Target, a Tll0287-like domain-containing protein from Pseudomonadota: MTKKASFITAIIACLPLTPALSANLDTHSKEGVDIIKKFSDTLKGELQSAMKSGGPINAVGVCNIKMPELTSSASSGAWTVSRTSLKLRNPKNKPDTWELKTLKMFEEKKAEGTPADKLAYAEVLDVDGKKVFRIMKAIPTGEVCMNCHGPALNPEVSKKLYELYPDDKARGFNIDDIRGAFSLKKQL

Starting design, a 63-residue minibinder: MTSQEKVFAFFDEMMEKDLSSREIRKEFKKYLKRNATSEEERKEMKRYKNDYIAVQDIWFFNN

In silico complex, binder last:
């Protein structure tokens, strides 16, 4: 009578990683991380330039004008670059099914003790018979505003942000909470 | 330099360093101690830091 003591080595649906497949995953992941870094550095530089030109109000306006082009430029070739979050300010960043599952896994790993800035996940998916590489990298709250509301801001900045984002749900973060993630796809 | 200019100079300096959020917060506390000339300026600089970070969140998430 076999009550399967199961050991089961996780050889499930996906084939075991061969050295060649594992190397390809590592190569795509490294490329994706480099794109994330380049995009992040570009955003920081453009933000600083806009802040110097006319302060916070100007920088919000410049973001609305430039962000589509900056995102498109980062999404060159076979790559698509986006951001997503469980707590949205902009509904366009709503996670898809894979992103939602990955964000929940990041929350679980963080609860188990992994720092938010160490959370990344990548895999190759089969979407309608085509291979797609996906990678997500968590963004900890400490690189974004923990208190972006009310009397913590200058009054004119607070007023402008409420005008632009009246339904803002991005609240209640502490340092090292997961603010969201970079989400990249590469058509293979 | 105005309080705002001091804070923007701080972030210009931090951009060139690959620092964690905890490290940046620690550096800002030191920067306040060295560069704020009164308790009022210290409060103003903290408020401009919050403005900067709020706009940075919009840039990173457009959220």
């Amino acid at each position: 009578m076999t009550k399967k003591a199961s050991f089961i080595t996780a050889i499930i649906a996906c084939l075991p990683l061969t050295p060649a497949l594992s190397a390809n995953l590592d190569t795509h992941s490294k490329e994706g991380v480099d794109i994330i870094k380049k995009f992040s550095d570009t955003l920081k530089g453009e933000l600083q330039s806009a802040m110097k030109s006319g302060g916070p109000i100007n920088a919000v306006g410049v973001c609305n004008i430039k962000m589509p082009e900056l995102t498109s430029s980062a999404s060159s070739g076979a790559w698509t670059v986006s951001r997503t979050s469980l707590k949205l300010r902009n509904p366009k960043n709503k996670p898809d099914t894979w992103e939602l599952k990955t964000l929940k896994m990041f929350e679980e790993k963080k609860a188990e003790g992994t720092p938010a800035d160490k959370l990344a996940y990548a895999e190759v998916l089969d979407v309608d018979g085509k291979k797609v590489f996906r990678i997500m990298k968590a963004i900890p709250t400490g690189e974004v505003c923990m208190n972006c509301h009310g009397p913590a801001l200058n009054p004119e900045v607070s007023k402008k942000l409420y005008e632009l984002y009246p339904d803002d749900k991005a609240r209640g973060f502490n340092i090292d909470d997961i603010r969201g993630a970079f989400s990249l796809k590469k058509q293979l | 330099m105005t309080s705002q200019e001091k804070v923007f100079a701080f972030f210009d300096e931090m951009m060139e360093k690959d620092l964690s959020s905890r490290e940046i917060r620690k550096e800002f506390k030191k920067y306040l101690k060295r560069n704020a000339t009164s308790e009022e300026e210290r409060k103003e600089m903290k408020r401009y830091k919050n403005d900067y970070i709020a706009v940075q969140d919009i840039w990173f998430f457009n959220n």

The binder's third helix lies along a hydrophobic target surface that includes L43, L47, A59 and M67, flanked by R83, R179 and loops around G142 and N154. Below, a letter with a number denotes a target residue, while binder residues are called positions.

All structures and outcomes here are computed, and none rests on a binding measurement. Each variant is built on and compared with the incumbent, the best design so far, and its swaps carry forward only if it takes over.

## Variant 1

The swaps are N to Q at position 50 and D to L at position 51. The old side chains hydrogen-bond to the A152 backbone and to N154, respectively. Computed binding goes down. Leucine keeps the packing, but both positions lose their hydrogen bonds, which probably help anchor this loop.

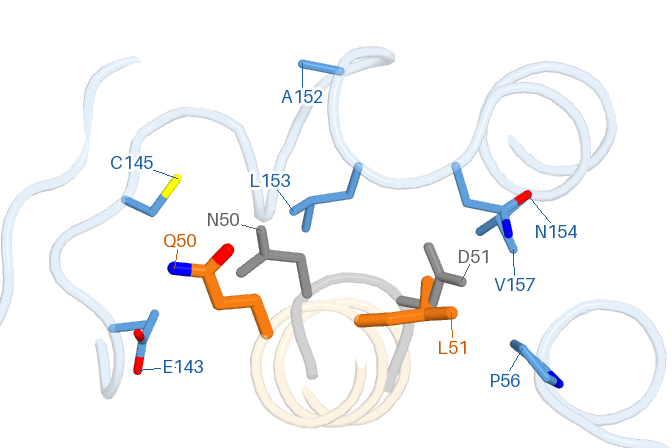
Positions 50 (N to Q) and 51 (D to L) near A152 and N154, with old side chains gray, new ones orange and target residues blue. In every panel, a dashed line is a polar contact in that particular model; the text follows the consensus of the predictions, so the two can differ.

## Variant 2

F to W at position 60 replaces a ring lying against S40, L43, K44 and F182. Predicted binding is essentially unchanged. Tryptophan trades S40 for I139, so the pocket seems to accept extra bulk without rewarding it.

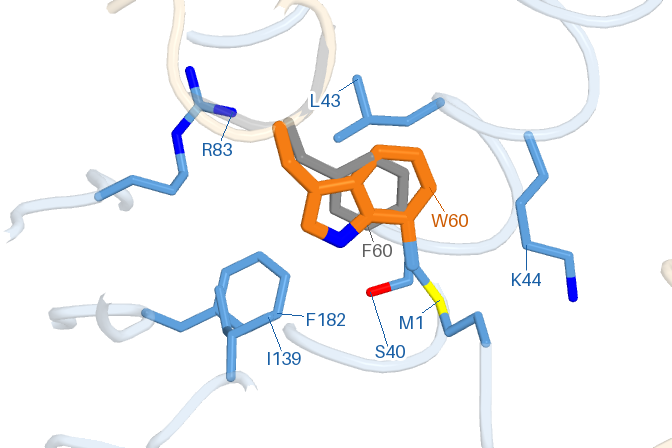
F to W at position 60, with L43, I139 and F182.

## Variant 3

I to K at position 58 accompanies W to F at position 59. Isoleucine touches C63, L161 and Y165; tryptophan sits among L47, A59, C63 and M67. The pair is predicted to boost binding and becomes the incumbent. Lysine adds a salt bridge to D168, while phenylalanine retains most of the packing. Either could explain the gain.

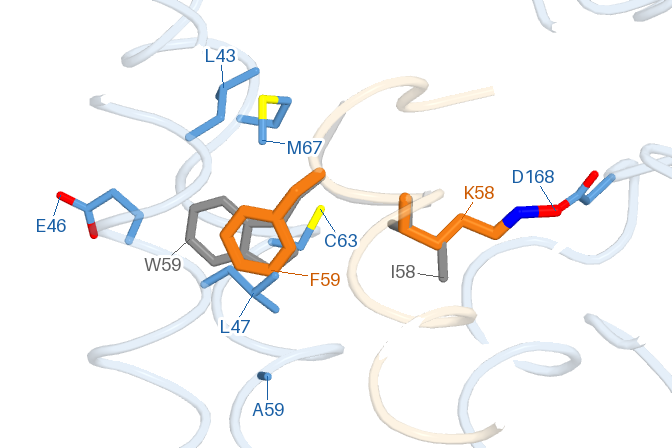
I to K at position 58 and W to F at position 59, with L47, M67 and D168.

## Variant 4

F to H at position 59 alters the ring beside L47, C63 and M67. The modelled interface deteriorates sharply, and the binder has no reliable placement. A smaller, polar ring probably suits this greasy pocket poorly.

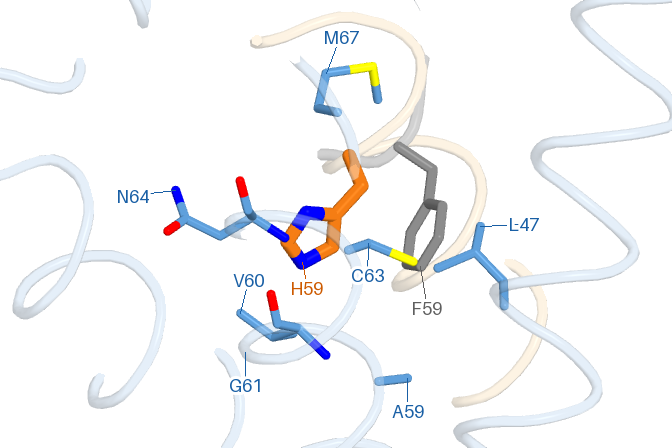
F to H at position 59, with L47, C63 and M67.

## Variant 5

F to V at position 60 removes the ring contacting S40, L43, K44 and F182. The predicted effect is negative. Only the backbone hydrogen bond to R83 survives, suggesting that valine is too short to fill the pocket.

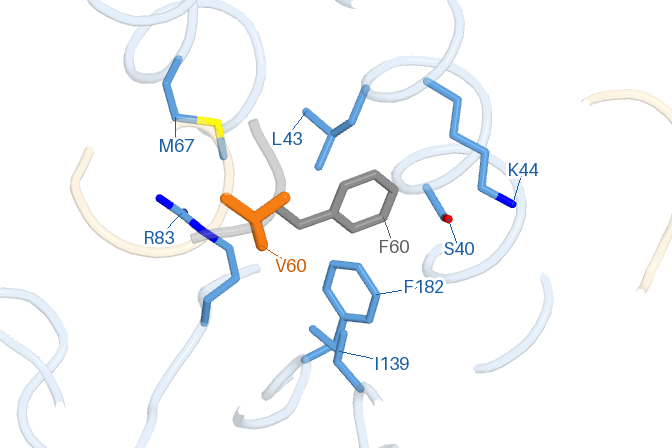
F to V at position 60, with L43, R83 and F182.

## Variant 6

This variant combines F to M at position 60 with F to S at position 61. The first ring occupies the L43 pocket, and the second touches R83, I139, R179 and G180. The modelled interface improves, making this the incumbent. Flexible methionine still reaches S40, L43 and K44, and serine hydrogen-bonds to R179 and, through its backbone, N93. Neither position appears to need a ring, though the credit cannot be divided.

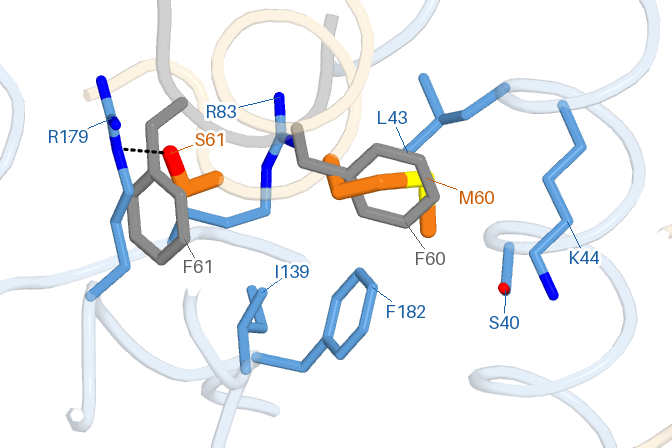
F to M at position 60 and F to S at position 61, with L43 and R179.

## Variant 7

S to A at position 20, which grazes D117, comes with M to V at position 60, in the L43 pocket. The result is a poorer predicted binder. Alanine rests on D117 and valine finds I139, but contact with S40, L43 and K44 disappears. Valine's short reach is again the likely cause.

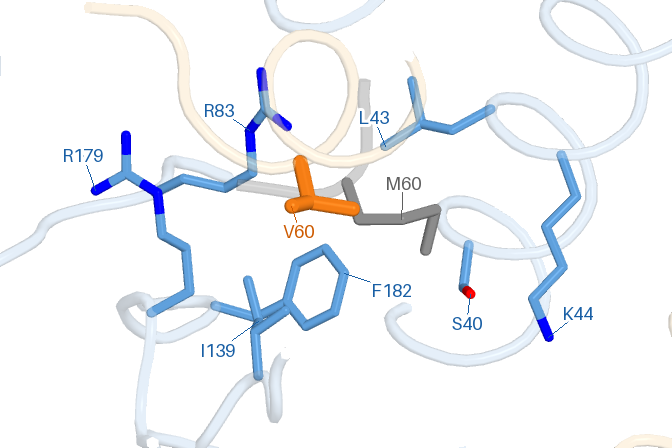
M to V at position 60, with L43, K44 and I139.

## Variant 8

The swaps are D to E at position 57 and F to L at position 59. Aspartate touches T141, hydrogen-bonds to the G142 backbone and pairs with R179; phenylalanine fills the pocket by M67. Computed binding goes down steeply, with no dependable pose. Either the longer acid or the missing ring could be responsible.

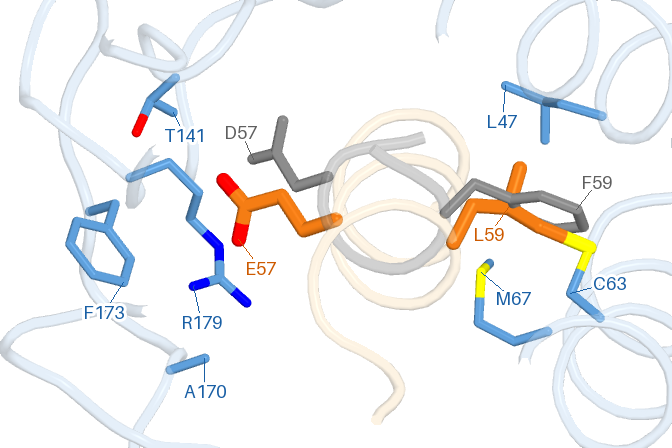
D to E at position 57 and F to L at position 59, with M67, T141 and R179.

## Variant 9

D to E at position 57 now stands alone, changing the link to T141, G142 and R179. The predicted effect is strongly negative. Glutamate keeps the R179 salt bridge but loses the loop contacts, so length appears to matter as well as charge. This swap could largely account for variant 8, leaving leucine at position 59 unresolved.

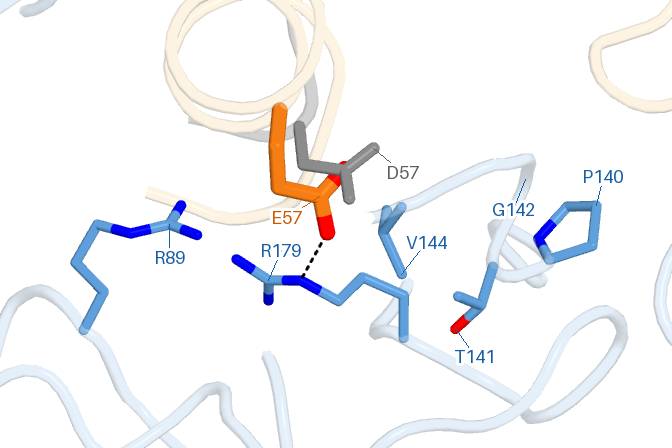
D to E at position 57, with T141, G142 and R179.

## Variant 10

R to E at position 47, which leans on L153 and N154, joins D to G at position 57, between G142 and R179. This is a far poorer predicted binder, lacking a credible pose. Glycine cannot supply the aspartate's salt bridge, though the charge reversal may also contribute.

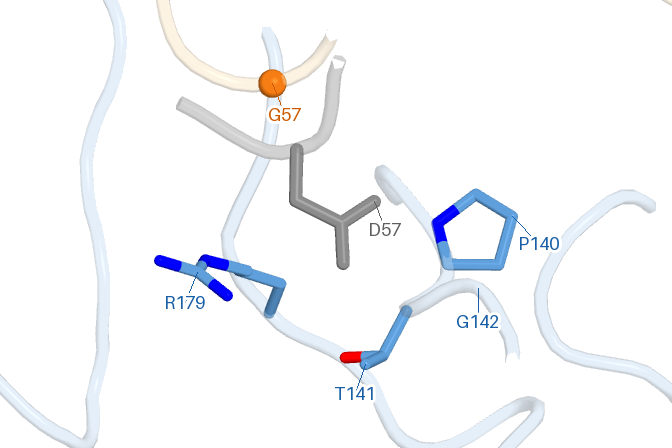
D to G at position 57 near G142 and R179, with the variant laid onto the earlier design's pose.

## Variant 11

F to Y at position 11, which only brushes Q48, is paired with R to P at position 47, beside L153 and N154. The swaps are predicted to diminish binding. Tyrosine makes no lasting contact, and proline merely skims A152. Lost packing and a proline-distorted helix are plausible causes.

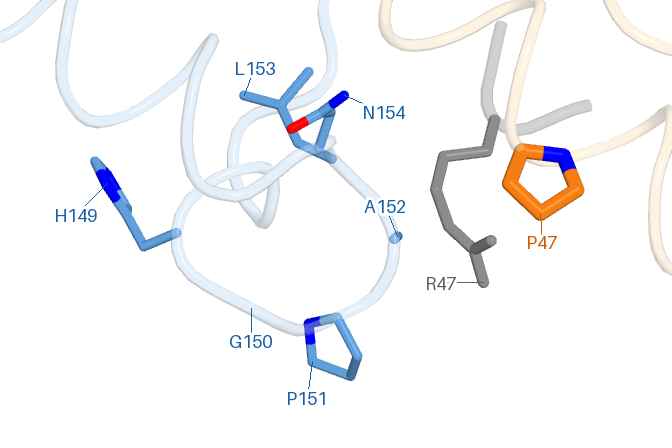
R to P at position 47, with A152, L153 and N154.

## Variant 12

Here the swaps are K to P at position 43, in faint contact with H149, and Q to W at position 56, against L47. The modelled interface deteriorates. Tryptophan finds no partner beyond L47, and proline has no steady one. Positions 47, 49 and 50 lose contacts, perhaps because proline disturbs their helix.

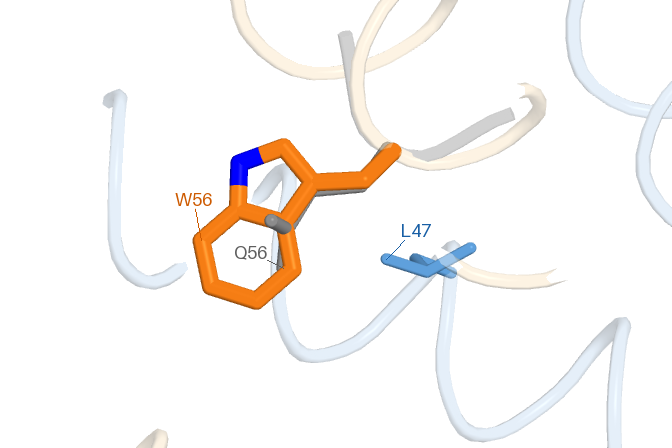
Q to W at position 56, with L47.

## Variant 13

D to E at position 51 accompanies K to M at position 58. Aspartate hydrogen-bonds to N154, and lysine pairs with D168. Computed binding goes down markedly. Glutamate preserves its predecessor's contacts, whereas methionine packs against V60, C63, L161 and Y165 but forfeits the salt bridge, a possible cause.

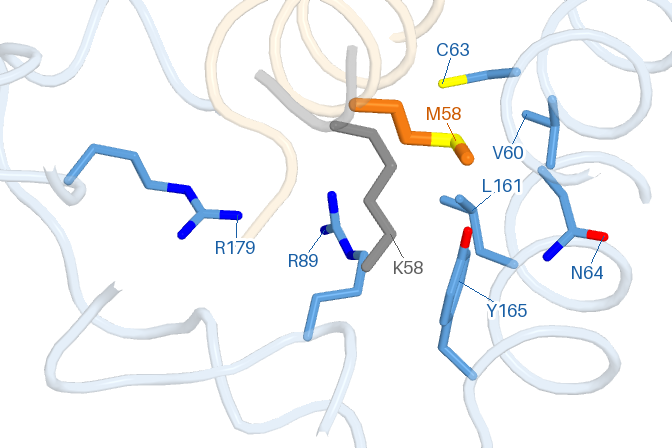
K to M at position 58, with C63, L161 and Y165.

## Variant 14

D to E at position 51, beside P56, N154 and V157, is tested by itself. Predicted binding holds about level. Glutamate still hydrogen-bonds to the N154 backbone, so either acid seems to fit. This points to methionine at position 58 as the main liability in variant 13.

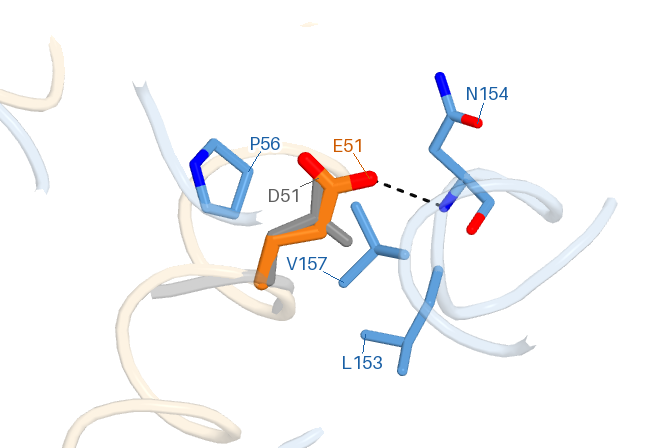
D to E at position 51, with P56, N154 and V157.

## Variant 15

S to P at position 21, in the second helix, replaces a residue that touches I175 and hydrogen-bonds to the T141 backbone. The variant is a better predicted binder and takes over as incumbent. Proline gives up that bond but nestles against P140, T141, G142 and I175. Broader packing probably helps, and proline is generally well tolerated near the start of a helix.

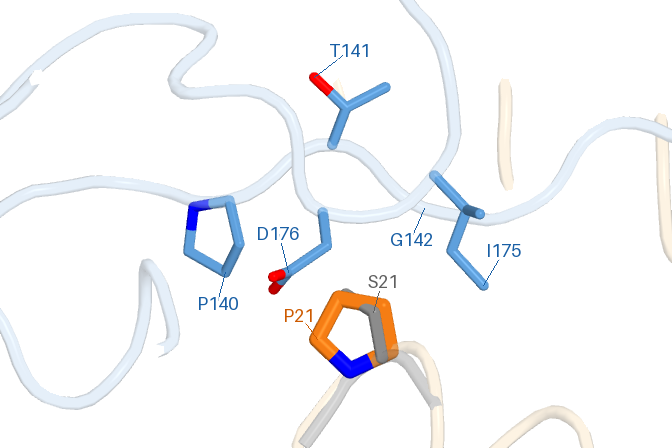
S to P at position 21, with P140, T141, G142 and I175.

## Variant 16

A to V at position 54 enlarges a side chain resting on L153. The predicted effect is negative. Valine adds contact with L161, but position 61 loses its hydrogen bonds to N93 and R179. The extra bulk may shift the helix.

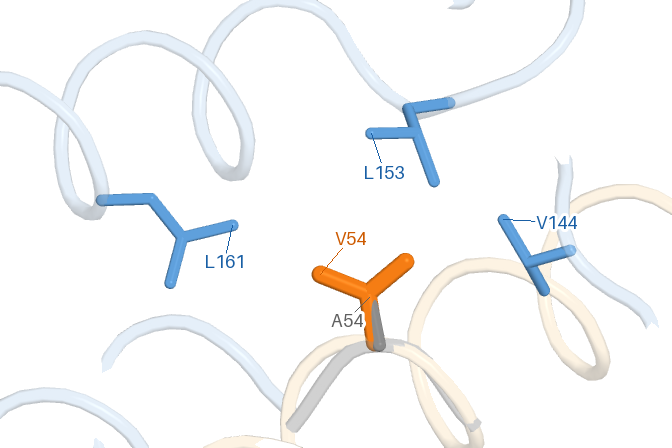
A to V at position 54, with L153 and L161.

## Variant 17

A to F at position 54, against L153, comes with K to E at position 58, the partner of D168. Computed binding goes down. Phenylalanine also reaches V157 and L161, while glutamate turns to salt bridges with R89 and R179. These gains do not explain the decline; crowding at position 54 or the lost D168 pairing might.

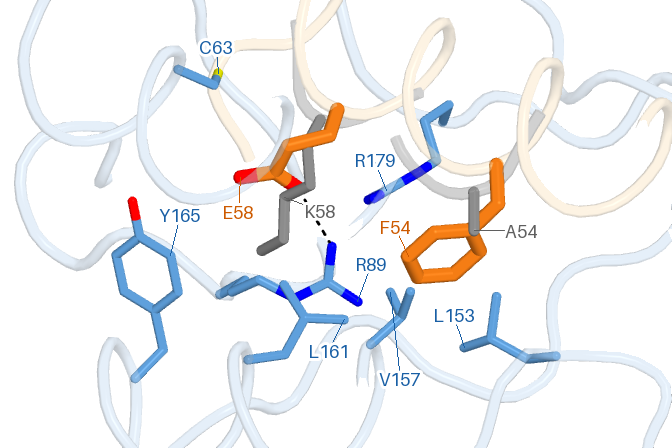
A to F at position 54 and K to E at position 58, with R89, L153 and R179.

## The overall best design

Variant 15, a far better predicted binder than the start and with a confidently modelled interface, has this sequence: MTSQEKVFAFFDEMMEKDLSPREIRKEFKKYLKRNATSEEERKEMKRYKNDYIAVQDKFMSNN

It carries S to P at position 21, I to K at position 58, W to F at position 59, F to M at position 60 and F to S at position 61.

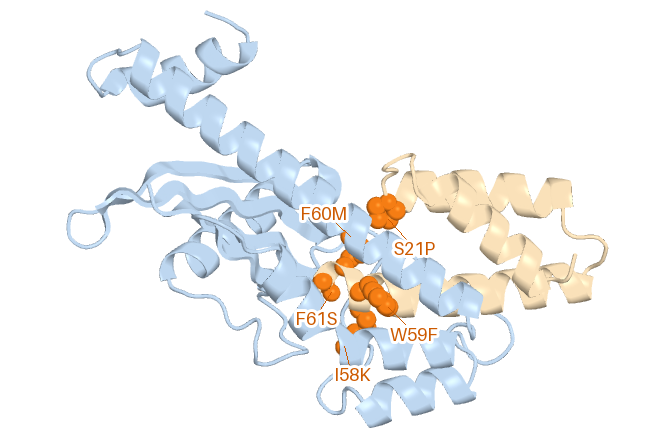
The final complex, with the target pale blue, the binder pale orange and side chains that differ from the start as orange spheres.

## What the target wants

The predictions favor an interface centered on positions 57 to 61. They call for aspartate at position 57, spanning G142 and R179, and lysine at position 58, facing D168. Position 59 suits a hydrophobic ring such as phenylalanine, and position 60 a hydrophobic side chain long enough to reach L43 and K44. Alongside methionine there, serine at position 61 offers R179 a hydrogen bond.

Further out, the predictions favor proline at position 21, a small residue at position 54, and hydrogen-bonding side chains at positions 50 and 51, with either acid acceptable at the latter. They disfavor glutamate at position 57, histidine at position 59 and valine at position 60. Methionine at position 58 and prolines in the third helix also look unfavorable, though these appear only in combination with other swaps.